# Designing a minibinder against an Enterobacteriaceae metal-binding protein

The target was a metal-binding protein from Enterobacteriaceae, possibly just one domain of it.

Target sequence: MKTGPLNESELEWLDDILTKYNTDHAILDVAELDGLLTAVLSSPQEIEPEQWLVAVWGGADYVPRWASEKEMTRFMNLAFSTYGRYRRASERIPGAV

Starting binder: MSEDIERIEEIVKELKAIRARRGYENGISGLRQNAILYAVYRYAQSAERGFASDRIVERLKRYAERLEDDPEVKSLAEELIELIEELLA

Structure prediction before any mutation:
């Protein structure tokens, strides 16, 4: 699992994935993903990954039919790496952003 | 030019104040609206720092379409679009 910040190539790949599976219900790009994860970690109610992952797509009915398991796994890996990094940061500087 | 950046800086501050005033809603139902507010805020910060682009303009226009029920944020997003277009001209 990736442990550091996403590099430019990884961010571009995430943008491409969000564009590839874009619907009127899904988040638009990595900036909205950033905002979603920030909102998740700032919420006084704990929000589990299965909840915010579904929210990325706008609901369970809109989760992509992934072209391959490798594509899904890479998306999950990058999304969870970002979430974990933000969670560690929020434990030290709560409410920032 | 400098005036456009100064206004973008003000928009950044206004968006930050809106986030603080609204806080974060409980549960998933407010999650998407907070995500959009934050995304607009981050694009405003990027423009303030000199990283404006046509790609940001396109994305802000799509966010504005999703903000029909939020005229306060929609208005700021639309103004931000105009300012960025002037910087890119």
């Amino acid at each position: 699992m990736k442990t550091g910040p996403l590099n430019e190539s990884e961010l571009e790949w995430l943008d491409d994935i969000l564009t590839k599976y874009n619907t009127d219900h899904a988040i638009l790009d990595v900036a909205e993903l950033d905002g979603l994860l920030t909102a998740v970690l700032s919420s006084p109610q704990e929000i589990e990954p299965e909840q915010w992952l579904v929210a990325v797509w706008g609901g369970a009915d809109y989760v992509p039919r992934w072209a391959s398991e490798k594509e899904m796994t890479r998306f999950m890996n990058l999304a969870f790496s970002t979430y974990g990094r933000y969670r560690r940061a929020s434990e030290r500087i709560p409410g920032a952003v | 030019m400098s005036e456009d950046i100064e206004r973008i800086e003000e928009i950044v501050k206004e968006l930050k104040a809106i986030r603080a005033r609204r806080g974060y809603e409980n549960g998933i139902s407010g999650l998407r609206q907070n995500a959009i507010l934050y995304a607009v805020y981050r694009y405003a910060q990027s423009a303030e720092r000199g990283f404006a682009s046509d790609r940001i303009v396109e994305r802000l226009k799509r966010y504005a379409e999703r903000l029909e029920d939020d005229p306060e944020v929609k208005s700021l997003a639309e103004e931000l679009i105009e300012l960025i277009e002037e910087l890119l001209a």

Nobody measured binding here: all the structures and outcomes came from computational prediction.

## The three helices

The first mutant carried A35L, and its predicted effect on binding was unfavorable. The edit enlarged a side chain on the binder's second helix, but neither form could be placed reliably on the target, so no contact could explain the result. The starting design remained the parent.

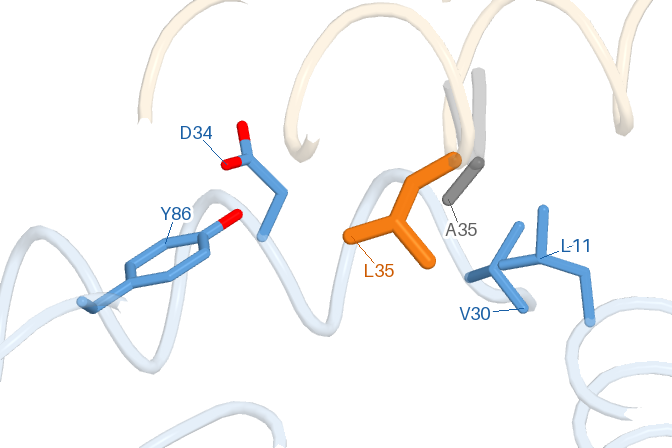
A35L near target V30 and D34, with the old binder laid onto the new pose, the old side chain gray, the new one orange and target residues blue. In every panel, a dashed line is a polar contact in that particular model; the text counts only contacts that most of the models share.

Against the target, the G23A and R66K form was predicted to perform far better than the parent. A credible complex now appeared. In the first helix, A23 grazed target S42, and in the third, K66 hydrogen-bonded to the backbone of target A26. Alanine may have steadied its helix, but the credit could not be divided. This became the parent.

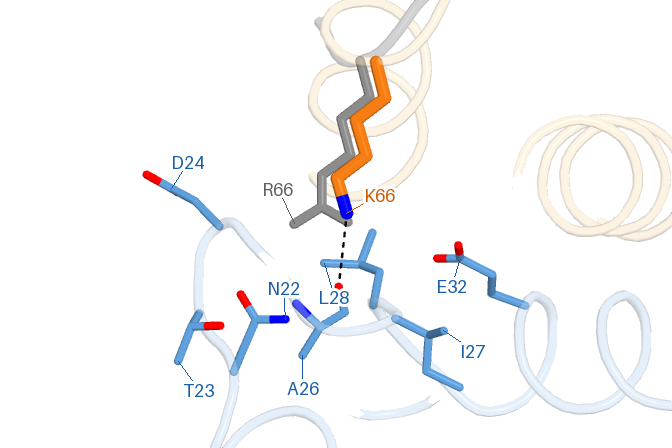
R66K near target A26, I27 and L28.

Y43H left the binder's predicted hold looser, and was dropped. Like tyrosine, histidine in the second helix hydrogen-bonded to target D29 and rested against target A31. Binder Y38, however, gained target D34 while losing T38 and A39, suggesting that the helix sat differently.

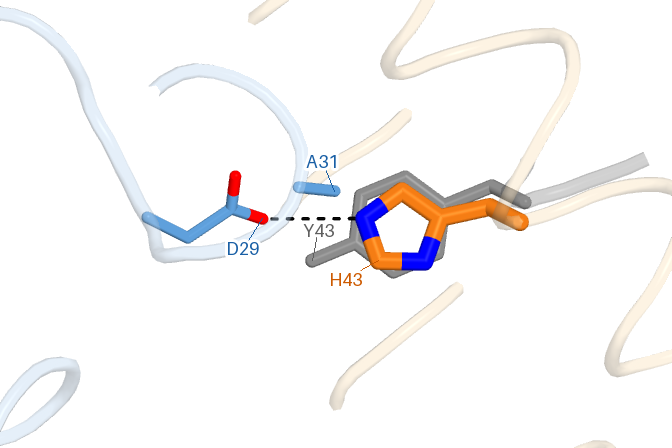
Y43H beside target D29 and A31.

With R19F, the binder was expected to bind more readily. Arginine in the first helix had only brushed target V97, whereas phenylalanine lay against target T38 and A39, whose methyl groups plausibly suited a nonpolar ring. Binder I28 also gained a backbone hydrogen bond to target Q45. We carried F19 forward.

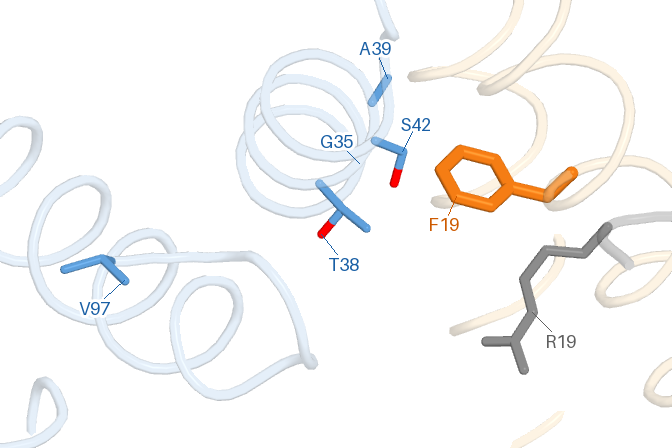
R19F beside target T38, A39 and V97.

## The acidic patch and its neighbors

Next came R32I, R42H and R59E together, with a strongly unfavorable predicted effect. The model lost any dependable placement. In the second helix, R32 had formed a salt bridge with target E32, and R42 with target D34; in the third, R59 had paired with target D15 and D29. Removing these positive charges and adding a negative one probably clashed with the acidic surface. The parent stayed.

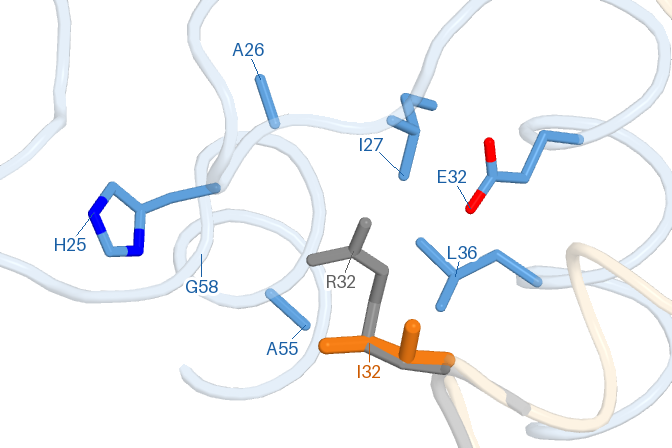
R32I near target I27 and E32, with the mutant laid onto the earlier design's pose.

The R59N form was predicted to perform worse than the parent, and was set aside. Asparagine kept a hydrogen bond to target D29, but gave up the salt bridges and the packing against target L28 and D29. Either loss could have mattered.

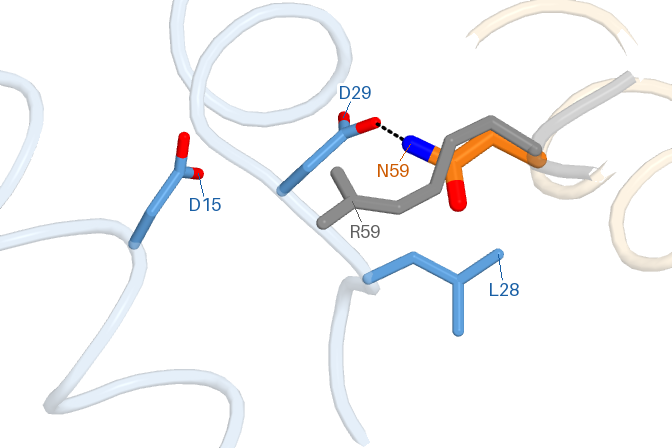
R59N near target D15, L28 and D29.

R32K with Y38E left the modelled hold much looser. Arginine had combined its salt bridge with hydrogen bonds to the backbone of target H25 and A26; lysine, though still positive, merely skimmed target H25 and E32. Along the same helix, Y38 had covered target D34, G35 and T38, while glutamate kept only G35 and brought a negative charge near an acid. Both edits were suspects, and neither was kept.

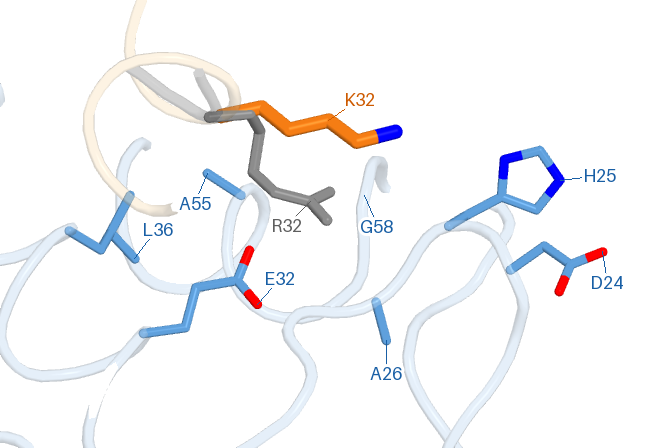
R32K near target H25, A26 and E32.

## The rim and the nonpolar patch

Given A23S, the binder was expected to bind about as before. Both small side chains made only glancing contact with target A39, S42, S43 and P44, so the added hydroxyl apparently offered little at this edge. The parent kept alanine.

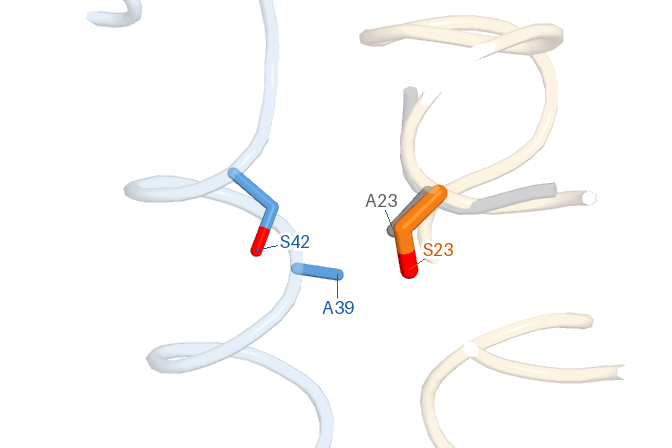
A23S near target A39 and S42.

For I36H with R42H, the predicted effect was strongly unfavorable. In the second helix, I36 had leaned on target E32, while R42 had met target A31 and paired with D34. With histidines there, no trustworthy complex emerged. Histidine is mostly uncharged and would be a poor salt-bridge partner, although either edit might have been responsible. Both were discarded.

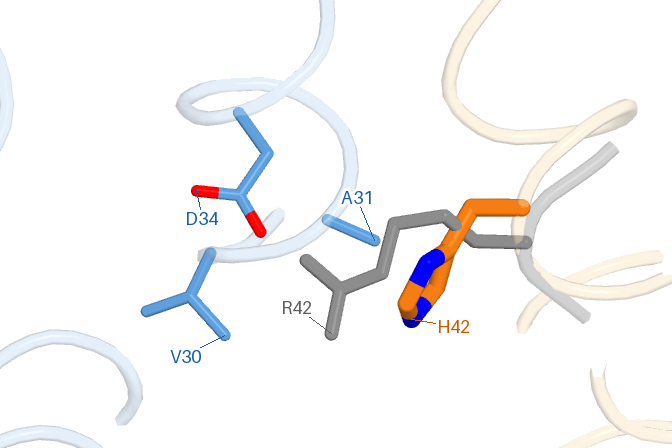
R42H near target A31 and D34.

Against the target, the L31K form was predicted to perform on a par with the parent. Leucine in the second helix had nestled against target L36, A39 and V40. Lysine lost L36 but kept the others and reached target S43 and I47, its hydrocarbon stem presumably standing in for leucine. The parent was unchanged.

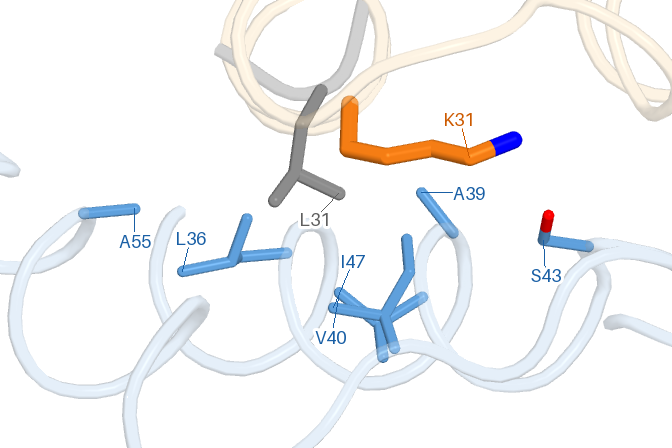
L31K among target L36, A39, V40 and I47.

Y38W with Y43R left the predicted hold about as it was. Tryptophan covered the same target residues as tyrosine and added a hydrogen bond to target D34. R43 formed a salt bridge with target D29 but lost target A31, while binder R32 lost its salt bridge to target E32. Gains and losses may have cancelled, and the pair was not adopted.

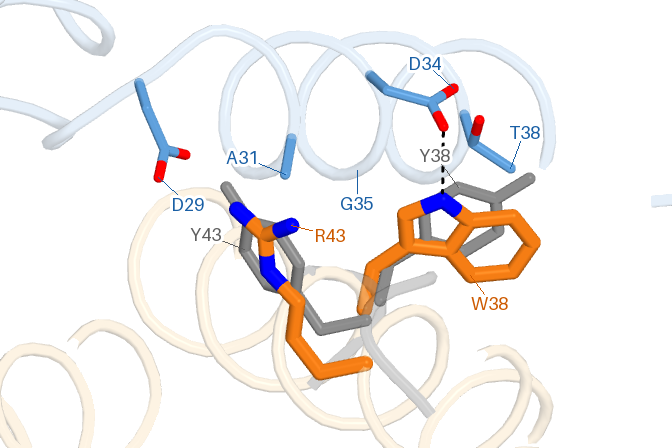
Y38W and Y43R near target D29, D34 and T38.

Carrying L31A, R55Q and Y63L, the binder was expected to bind far less readily. The shortened residue 31 no longer reached target L36. In the third helix, glutamine lost the faint contact of R55 with target D15, and leucine kept target L28 but lacked the hydrogen bond of Y63 to target D29 and its contact with E32. The damage could not be assigned to one edit, and the parent stood.

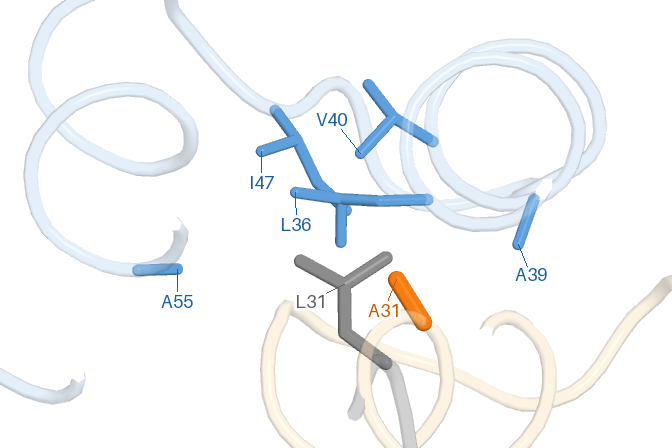
L31A near target L36, A39 and V40.

## Around target T38 and A39

The predicted effect of F19K was unfavorable. Where the ring had rested on target T38 and A39, lysine found no lasting partner. As with the original arginine, a flexible, charged chain seemed ill suited to this spot. F19 stayed.

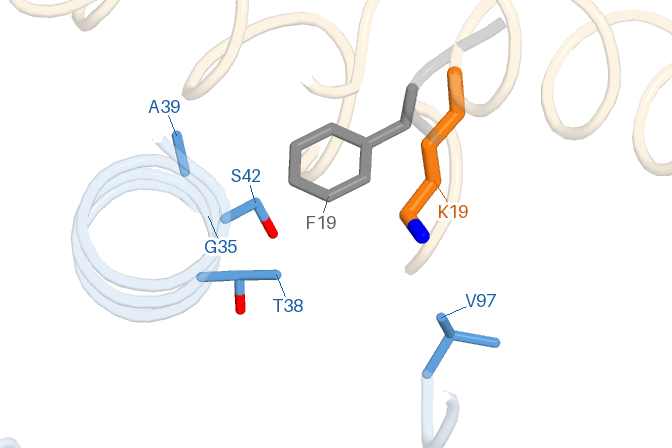
F19K near target T38 and A39.

The form with N34D, I36D and A39Q was predicted to perform far worse than the parent, and was rejected. All these edits lay in the second helix, where N34 had grazed target A39, I36 had touched target E32, and the binder's own A39 had fitted against target A31 and E32. The mutant could not be positioned with confidence. Repulsion from the new acids or crowding by glutamine were both plausible causes.

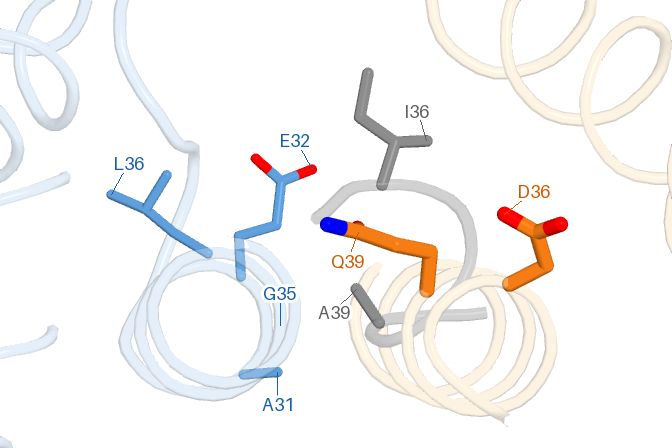
A39Q and I36D near target A31 and E32.

F19Y left the modelled hold looser. Tyrosine kept target T38, reached target V97 and hydrogen-bonded to the backbone of target A39, but stopped packing against that alanine. The new bond perhaps failed to repay the lost nonpolar contact, so we kept phenylalanine.

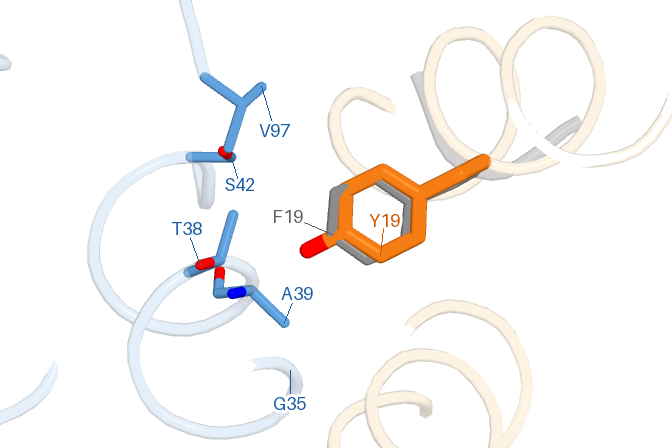
F19Y beside target T38, A39 and V97.

## The loop and the adjoining helices

With N26S, the binder was expected to bind more readily. Neither residue, in the loop between the first two helices, made persistent contact with the target. Elsewhere, binder L31 gained target W52, and binder R32 settled against target A55 and hydrogen-bonded to its backbone. The loop may have acted indirectly, by repositioning the second helix. This mutant became the parent.

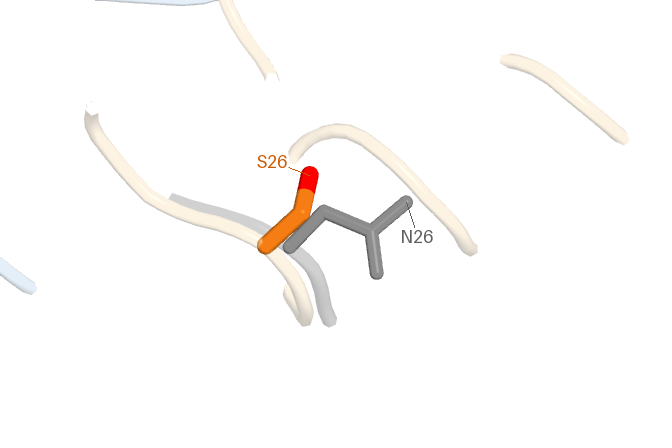
N26S, with no target residue close enough to be drawn.

For I36N, the predicted effect was strongly unfavorable. Both side chains only brushed target E32, and binder K66 even gained a salt bridge to it, so the contacts did not explain the drop. Isoleucine might have been supporting the binder's own fold, and it was retained.

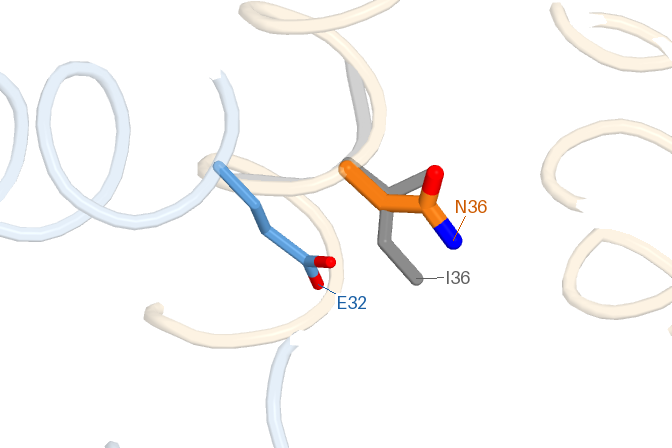
I36N near target E32.

Against the target, the R21K, I36T and R59H form was predicted to perform worse than the parent. Position 21, in the first helix, stayed clear of the target. T36 gained a hydrogen bond to target E32 as binder Y63 lost its own. H59 hydrogen-bonded to target D29, without arginine's salt bridges or contact with target L28. The set was dropped with no single cause established.

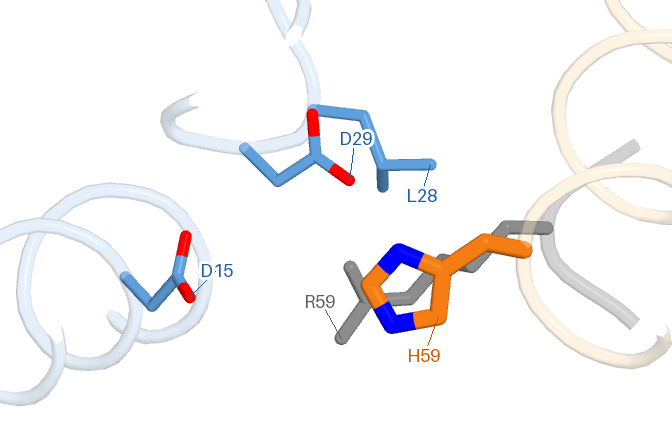
R59H near target D15, L28 and D29.

E25R, L31I and R59H together left the predicted hold tighter. In the loop, E25 had lacked a steady partner, while arginine lightly touched target P44 and made the binder less negative, which may have suited the acidic target. I31 kept target L36, A39 and V40 but lost W52. This time H59 lay against target L28 as well as hydrogen-bonding to D29. Salt bridges at position 59 were evidently dispensable in this setting, although no edit could claim the gain alone. All three were kept.

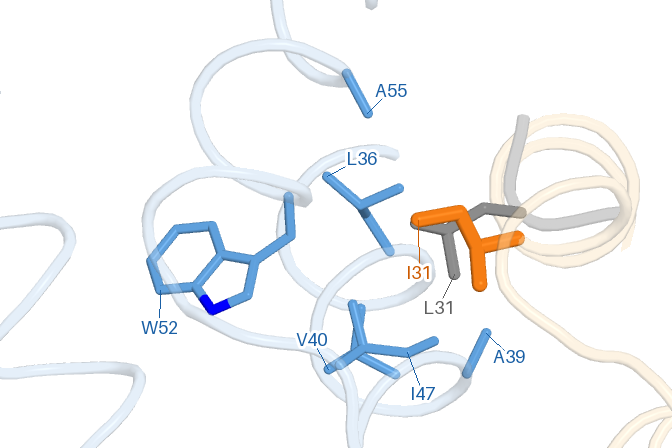
L31I among target L36, A39, V40 and W52.

## What the target wanted

That last mutant was the best overall, with far better predicted binding than the start and a confidently modelled interface. It carried R19F, G23A, E25R, N26S, L31I, R59H and R66K.

Final binder: MSEDIERIEEIVKELKAIFARRAYRSGISGIRQNAILYAVYRYAQSAERGFASDRIVEHLKRYAEKLEDDPEVKSLAEELIELIEELLA

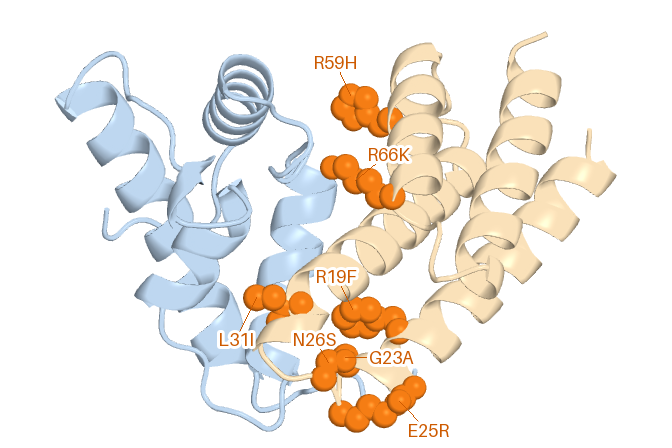
The final complex, with the target pale blue, the binder pale orange and side chains that differ from the start shown as orange spheres.

The predictions favored nonpolar contact along the target's helices. Phenylalanine was the preferred cover for target T38 and A39, at binder position 19. Position 31 needed, by inference, enough hydrocarbon to lie over target A39 and V40, while binder I28 met target I47 and Q51. A ring at binder position 38 lay across target D34, G35 and T38, and small alanines remained at the close-fitting binder positions 35 and 39.

On the acidic side, the favored design used positive charges and hydrogen-bond donors. Binder R32, R42 and R55 paired with target E32, D34 and D15, respectively. Binder Y43, H59 and Y63 hydrogen-bonded to target D29, with the latter two also resting on target L28, and binder K66 reached the backbone of target A26. Much of the evidence for these roles came from combined edits.

The predictions also favored serine in the binder's loop at 26 and isoleucine at 36, though direct contacts explained neither preference. They argued against charged or hydroxyl-bearing replacements for F19, histidine at 43, asparagine at 59 and polar residues at 36, and against combinations that removed R32 or R42 or added acids facing this already acidic surface.